# Designing a Minibinder for a Bacterial Response Regulatory Domain

A binder for this site must cover exposed hydrocarbon while accommodating the charges beside it, because leucines and isoleucines share the surface with several glutamates and an arginine. The target is a bacterial response regulatory domain-containing protein, and the binder is a two-helix minibinder of 70 residues. All structures and binding changes described here are computed, not measured.

Target sequence: MDKKQKTVMIVEDDLILNLLYESYLEKLGYGAEGELVYGKTAIEIAKRIKPDLILMDISLEGEMDGIDAMLEIRKFSDVPVIYITGNSDPYHVERAKETNYLDYLVKPIEFDVLKESLVKNFEKL

Starting binder: SEELIRVFKREIAALEELIPKLKAALKDLEQNGAGSRAAIELVRILLRAAERALERTKRRLAEEERAARQ

Predicted starting complex, target first:
Amino acid sequence: MDKKQKTVMIVEDDLILNLLYESYLEKLGYGAEGELVYGKTAIEIAKRIKPDLILMDISLEGEMDGIDAMLEIRKFSDVPVIYITGNSDPYHVERAKETNYLDYLVKPIEFDVLKESLVKNFEKL
Amino acid sequence: SEELIRVFKREIAALEELIPKLKAALKDLEQNGAGSRAAIELVRILLRAAERALERTKRRLAEEERAARQ
């Protein structure tokens, strides 16, 4: 039985955090794909690599935030998403519900927090 | 797309700038003996991730440039 590695797309414009999340995911056995993110670019990359999961930072550089980007992705994909945010803004949480997210994590995200979220929410799928 | 090419080149430039800094930081932490084992391990993890990201992004850039020629 071939074990196929799940691919996680990381949308985070802080390079150090992006690399850290990539290392967490690789330690957990996932294929991780970090991307320097502008909203339109994230959408195009999601179409090309067709990830099994997206880790989406809500606060992205540019005019489009991470929730806006995910709403566009929902036009062509049901890919699971876990949001990352610098704070728990109730208005962002309400907007995020329209994207049918798996979890909503507050930065800084530690390894054990990400592991628990994936086990609870993603690996059940 | 030309936008993806521009983004990949920017990411490569950022990684090529970061990697020497991580190598220098690691050397400094190891030579001074004052660097904690946790700090040394963190910098090693970031360095490996950065080198992997650089290789991956260069591969993606080459693929995108090839597609643009067709």

Each candidate carries substitutions in the binder and is compared with the template, the best design up to that point.

## 1. Position 53

The first candidate changes alanine 53 to methionine. The alanine, in helix 2, only grazes the target's Leu19 and Glu22. Predicted affinity rises, and this becomes the template. Met53 packs against target Leu19 and Gly34, probably filling space that a methyl group leaves empty.

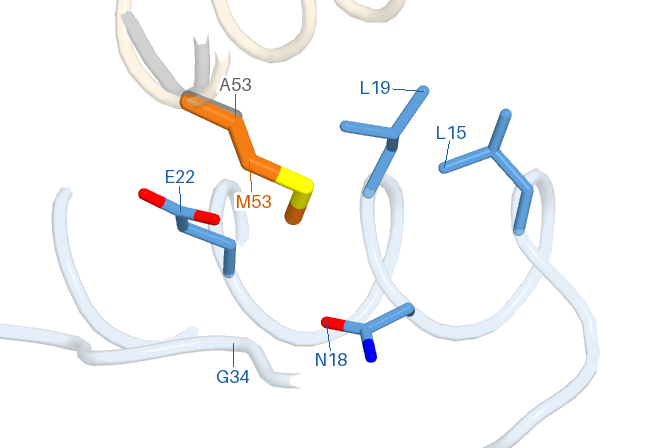
Alanine 53 (gray) to methionine (orange), with target residues Leu15, Asn18, Leu19, Glu22 and Gly34 in blue. The close-ups each come from a single predicted structure, whose polar contacts are dashed; the description keeps to bonds found in a majority of the models.

## 2. Positions 3, 60 and 64

This candidate combines glutamate 3 to methionine, arginine 60 to lysine and glutamate 64 to glutamine. The original residues respectively brush target Thr41, form salt bridges with Glu33 and Glu35, and pair with Arg48 while lying near Glu44.

The candidate comes out behind in the prediction. Met3 packs on Thr41 and Lys60 keeps both bridges, but Gln64 hardly reaches Arg48, and binder Arg56 loses contacts with target Glu33 and Gly34. The missing ion pair may contribute, though its effect is not isolated.

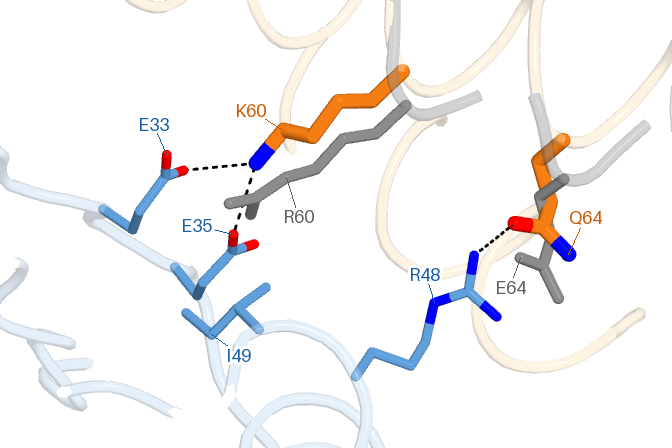
Arginine 60 to lysine and glutamate 64 to glutamine, with target Glu33, Glu35, Arg48 and Ile49.

## 3. Position 1

The substitution serine 1 to aspartate replaces a terminal residue hydrogen-bonded to target Glu44. It is predicted to destabilize the complex. Asp1 makes only marginal contact, plausibly because one carboxylate is a poor partner for another.

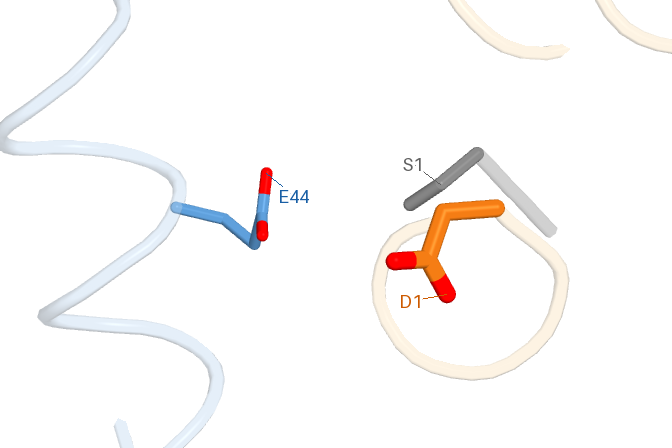
Serine 1 to aspartate, beside target Glu44.

## 4. Positions 8 and 67

Phenylalanine 8 to tyrosine is paired with alanine 67 to isoleucine. The phenylalanine skims target Glu35, and the alanine has no persistent partner. The modelled interface improves, and both substitutions enter the template. Tyr8 lightly touches target Glu35 and Ile45, and Ile67 brushes Arg48, but such faint contacts do not clearly explain the gain.

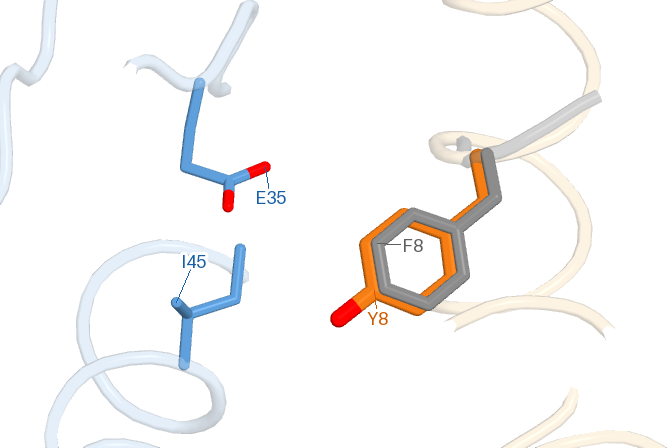
Phenylalanine 8 to tyrosine, with target Glu35 and Ile45.

## 5. Positions 42, 56 and 64

The substitutions are leucine 42 to alanine, arginine 56 to glutamine and glutamate 64 to aspartate. Leu42 grazes target Leu20, and Glu64 pairs with target Arg48. Arg56 bridges target Glu22 and Glu33 and hydrogen-bonds to the backbone of Ala32 and Gly34.

Predicted affinity falls steeply. Ala42 has no lasting contact and Gln56 merely brushes Ala32, whereas Asp64 preserves its salt bridge. Loss of the arginine's network is the likeliest cause, although the three effects cannot be separated.

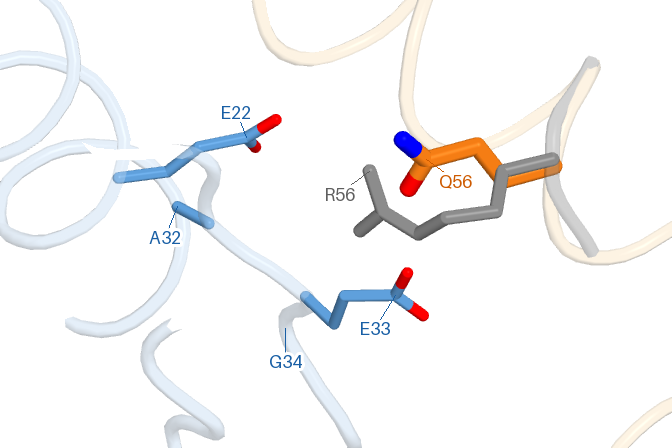
Arginine 56 to glutamine, with target Glu22, Ala32, Glu33 and Gly34.

## 6. Positions 3 and 10

Helix 1 receives glutamate 3 to tyrosine and arginine 10 to phenylalanine. Glu3 rests on target Thr41, while Arg10 packs against and hydrogen-bonds to target Tyr38 and pairs with Glu61.

The modelled interface deteriorates markedly. Tyr3 lies against target Lys40, Thr41 and Glu44, hydrogen-bonding to the threonine, but Phe10 only skims Leu36. Binder Ser1, Arg56 and Arg60 each lose a polar contact, so the two rings may disturb how the binder sits.

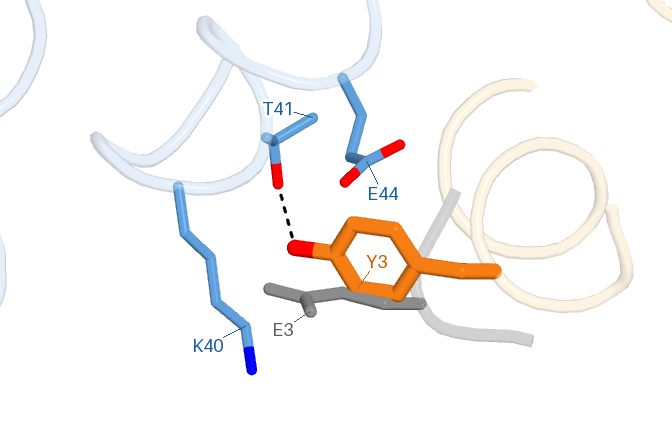
Glutamate 3 to tyrosine, with target Lys40, Thr41 and Glu44.

## 7. Position 15

Leucine 15 to valine shortens a binder side chain that meets the target's own Leu15. Predicted affinity is essentially unchanged, and the template stands. Valine keeps the contact and binder Met53 joins it, while binder Glu3 leaves target Thr41. Either aliphatic residue seems adequate.

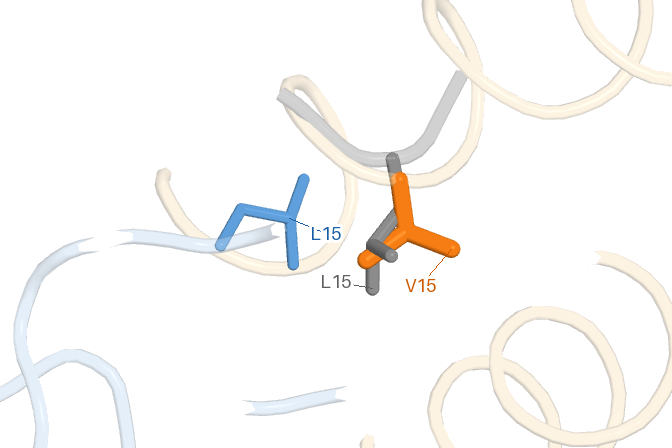
Binder leucine 15 to valine, opposite target Leu15.

## 8. Position 64

Glutamate 64 to arginine alters the residue that forms a salt bridge with target Arg48. This candidate comes out far behind in the prediction. Two positive groups now lie close together, presumably turning attraction into repulsion.

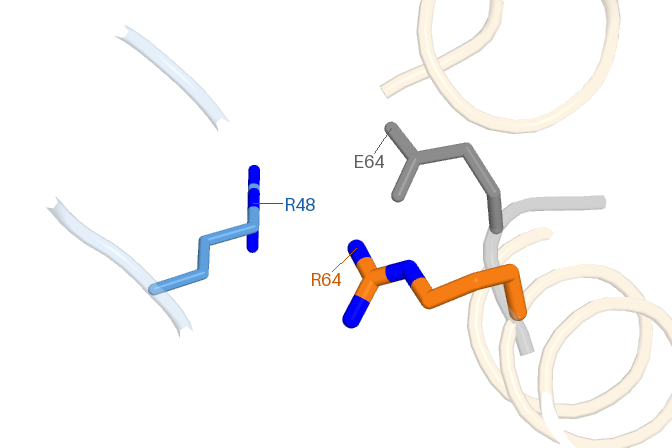
Glutamate 64 to arginine, beside target Arg48.

## 9. Position 64

Glutamate 64 to asparagine places a neutral amide at the same bridge to target Arg48. The substitution is predicted to destabilize the complex severely. Asn64 scarcely contacts the arginine, which suggests that the ion pair itself matters and that avoiding repulsion is insufficient.

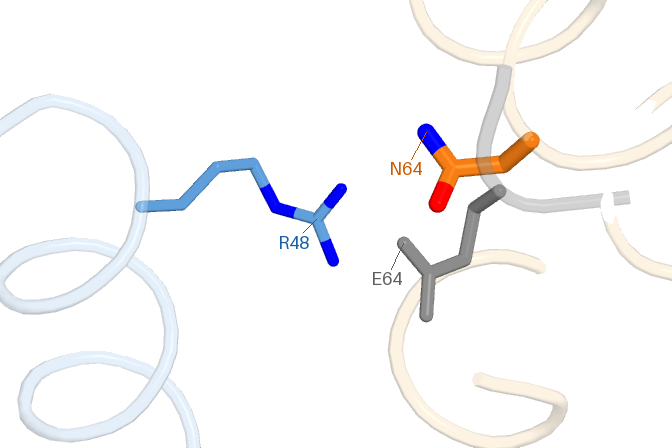
Glutamate 64 to asparagine, beside target Arg48.

## 10. Position 11

The next substitution is glutamate 11 to methionine. The glutamate packs against target Leu36, close to the like charge of Glu35. The modelled interface holds level, and the template is retained. Met11 keeps the Leu36 packing, so simply trading the charge for a nonpolar chain apparently brings no net benefit.

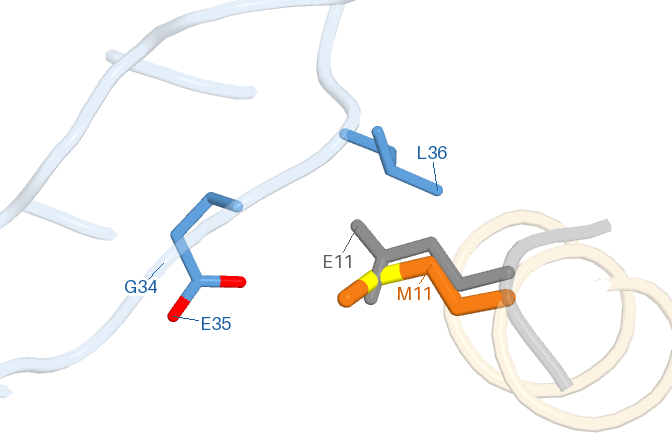
Glutamate 11 to methionine, with target Gly34, Glu35 and Leu36.

## 11. Position 46

Leucine 46 to alanine trims a helix 2 side chain that rests on target Leu19. Predicted affinity falls sharply. Ala46 hardly reaches Leu19, and binder Arg56 loses its hydrogen bond to the target's Gly34 backbone. A methyl group is probably too small to cover this hydrophobic patch.

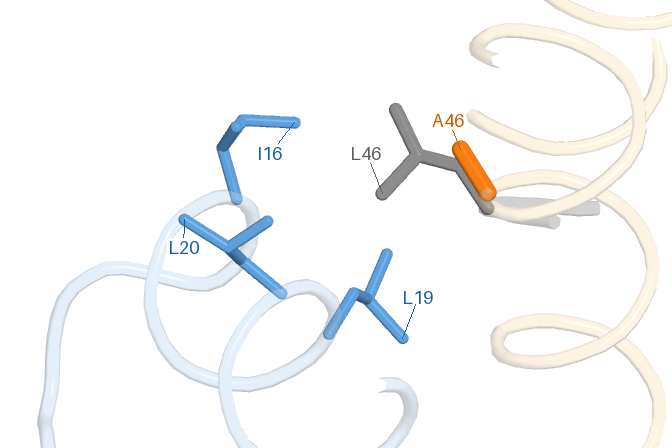
Leucine 46 to alanine, with target Ile16, Leu19 and Leu20.

## 12. Positions 4 and 53

Leucine 4 to tryptophan accompanies methionine 53 to threonine. The leucine packs against target Glu44 and Ile45, and the methionine against Leu19 and Gly34.

The pair is predicted to destabilize the complex strongly. Trp4 lies on target Ile45 and Arg48, and Thr53 exchanges its packing for a hydrogen bond to Glu22. Binder Leu46 gains target Ile16, but binder Ser1, Glu3 and Arg56 each lose a contact. Crowding by the indole, lost methionine packing or both could be responsible.

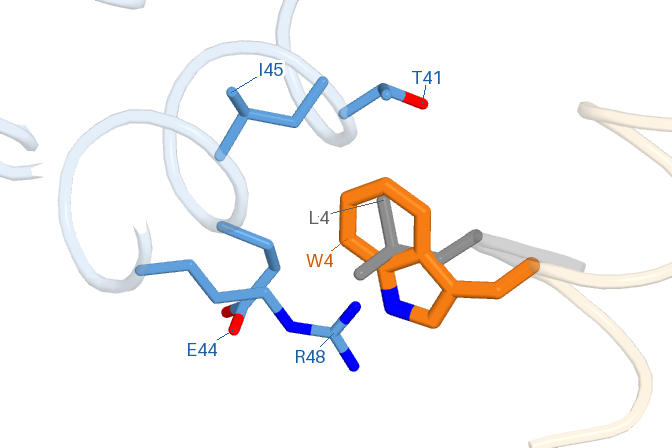
Leucine 4 to tryptophan, with target Thr41, Glu44, Ile45 and Arg48.

## 13. Positions 4, 10 and 55

This candidate carries leucine 4 to isoleucine, arginine 10 to methionine and glutamate 55 to alanine. Leu4 contacts target Glu44 and Ile45, Arg10 engages target Tyr38 and Glu61, and Glu55 has no regular partner.

It comes out ahead in the prediction and becomes the template. Ile4 packs on Glu44, Met10 only brushes target Leu36 and Val37, and Ala55 stays clear. Binder Arg56 and Arg60 also each lose a polar contact. The contacts do not account for the gain, but Arg10 appears dispensable.

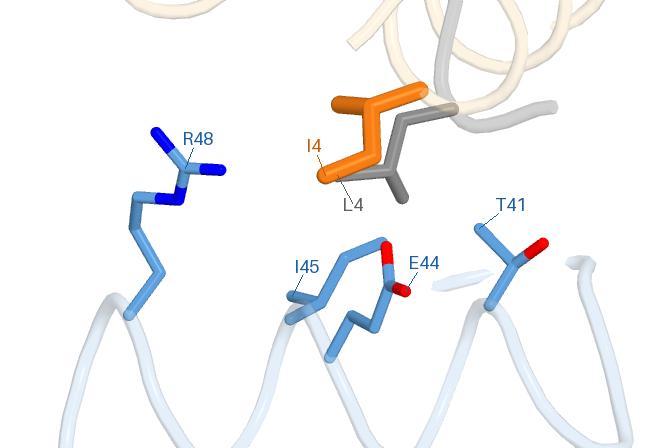
Leucine 4 to isoleucine, with target Thr41, Glu44, Ile45 and Arg48.

## 14. Position 11

Glutamate 11 to glutamine replaces a carboxylate near target Glu35; in the current template, this residue packs on Leu36 and hydrogen-bonds to its backbone. The substitution is predicted to stabilize the complex and is carried forward.

Gln11 keeps both Leu36 interactions and adds a hydrogen bond to the target's Gly34 backbone. Binder Arg56 regains its own bond to Gly34, and binder Met53 reaches target Asn18. The amide probably helps because it sheds the charge while, unlike methionine, both donating and accepting hydrogen bonds.

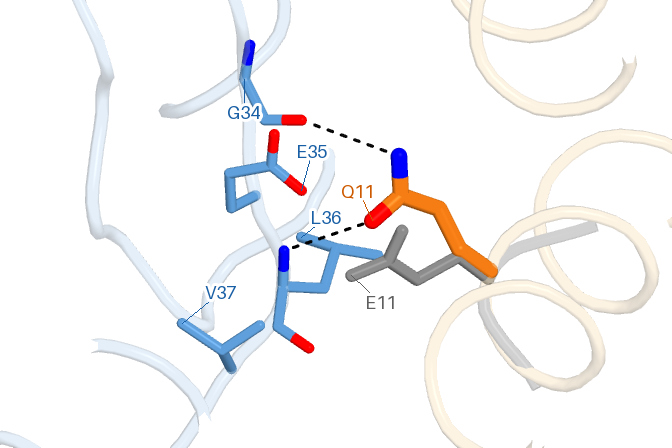
Glutamate 11 to glutamine, with target Gly34, Glu35, Leu36 and Val37.

## 15. Positions 4, 28 and 60

Here isoleucine 4 to leucine joins aspartate 28 to arginine and arginine 60 to histidine. Ile4 now contacts target Glu44 and Ile45, Asp28 has no stable contact, and Arg60 pairs with target Glu33 and rests on Ile49.

The modelled interface deteriorates. Leu4 packs only on Ile45, Arg28 finds no partner, and His60 offers Glu33 just a hydrogen bond. Binder Tyr8 loses its packing on target Ile45, and binder Arg52 its bridge to target Glu22. Weaker charge pairing is a plausible contributor.

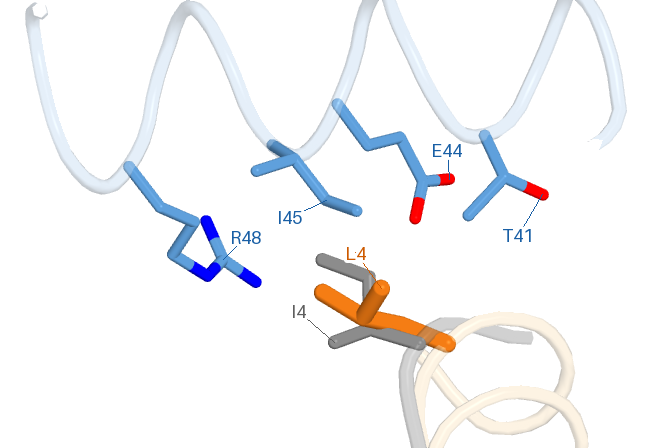
Isoleucine 4 to leucine, with target Thr41, Glu44, Ile45 and Arg48.

## 16. Positions 4 and 46

Isoleucine 4 to alanine is combined with leucine 46 to isoleucine. Ile4 covers target Glu44 and Ile45, and Leu46 covers Ile16 and Leu19.

Predicted affinity falls substantially. Ala4 only grazes Glu44, Ile46 shifts to target Leu19 and Leu20, and binder Met53 leaves target Asn18. Reduced bulk at position 4 and altered branching at position 46 may each impair packing.

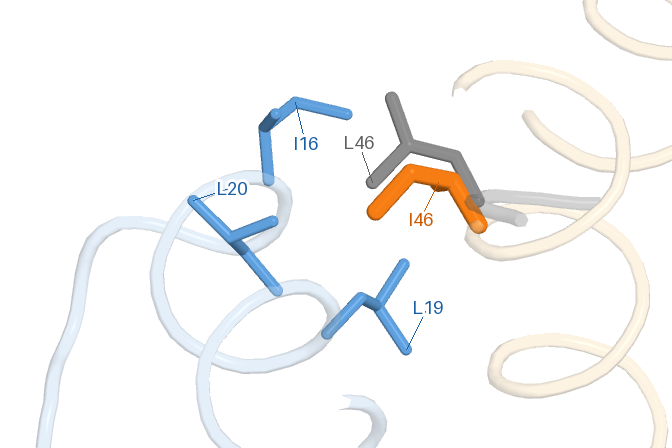
Leucine 46 to isoleucine, with target Ile16, Leu19 and Leu20.

## The resulting design

Candidate 14 is the best design, far ahead of the start in the prediction and with a confidently modelled interface. It carries Ile4, Tyr8, Met10, Gln11, Met53, Ala55 and Ile67.

Final binder: SEEIIRVYKMQIAALEELIPKLKAALKDLEQNGAGSRAAIELVRILLRAAERMLARTKRRLAEEERIARQ

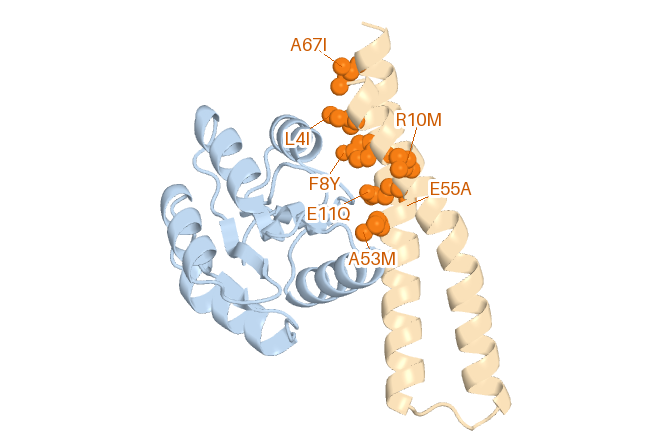
The final complex, with the target pale blue, the binder pale orange and side chains that differ from the start as orange spheres.

## What the predictions favor

The predictions favor nonpolar cover for the target's Leu15, Ile16 and Leu19, supplied by binder Leu15, Leu18, Leu46, Ala49, Ala50 and Met53. Position 53 benefits from a long, flexible side chain, and position 46 does best with leucine, while position 15 tolerates valine. Binder Ile4, Val7 and Tyr8 cover a second patch at target Thr41, Glu44 and Ile45, where a medium-sized aliphatic residue appears to suit position 4.

Around this packing, the favored binder presents Arg52, Arg56 and Arg60 to target Glu22 and Glu33, Glu64 to target Arg48, and a neutral Gln11 to the backbone of target Gly34 and Leu36. The predictions argue against aspartate at position 1, alanine at 46, and neutral or positive residues at 64. Replacing Arg56 or Arg60, or placing tryptophan or alanine at position 4, also looks unfavorable, although that evidence comes only from combined substitutions.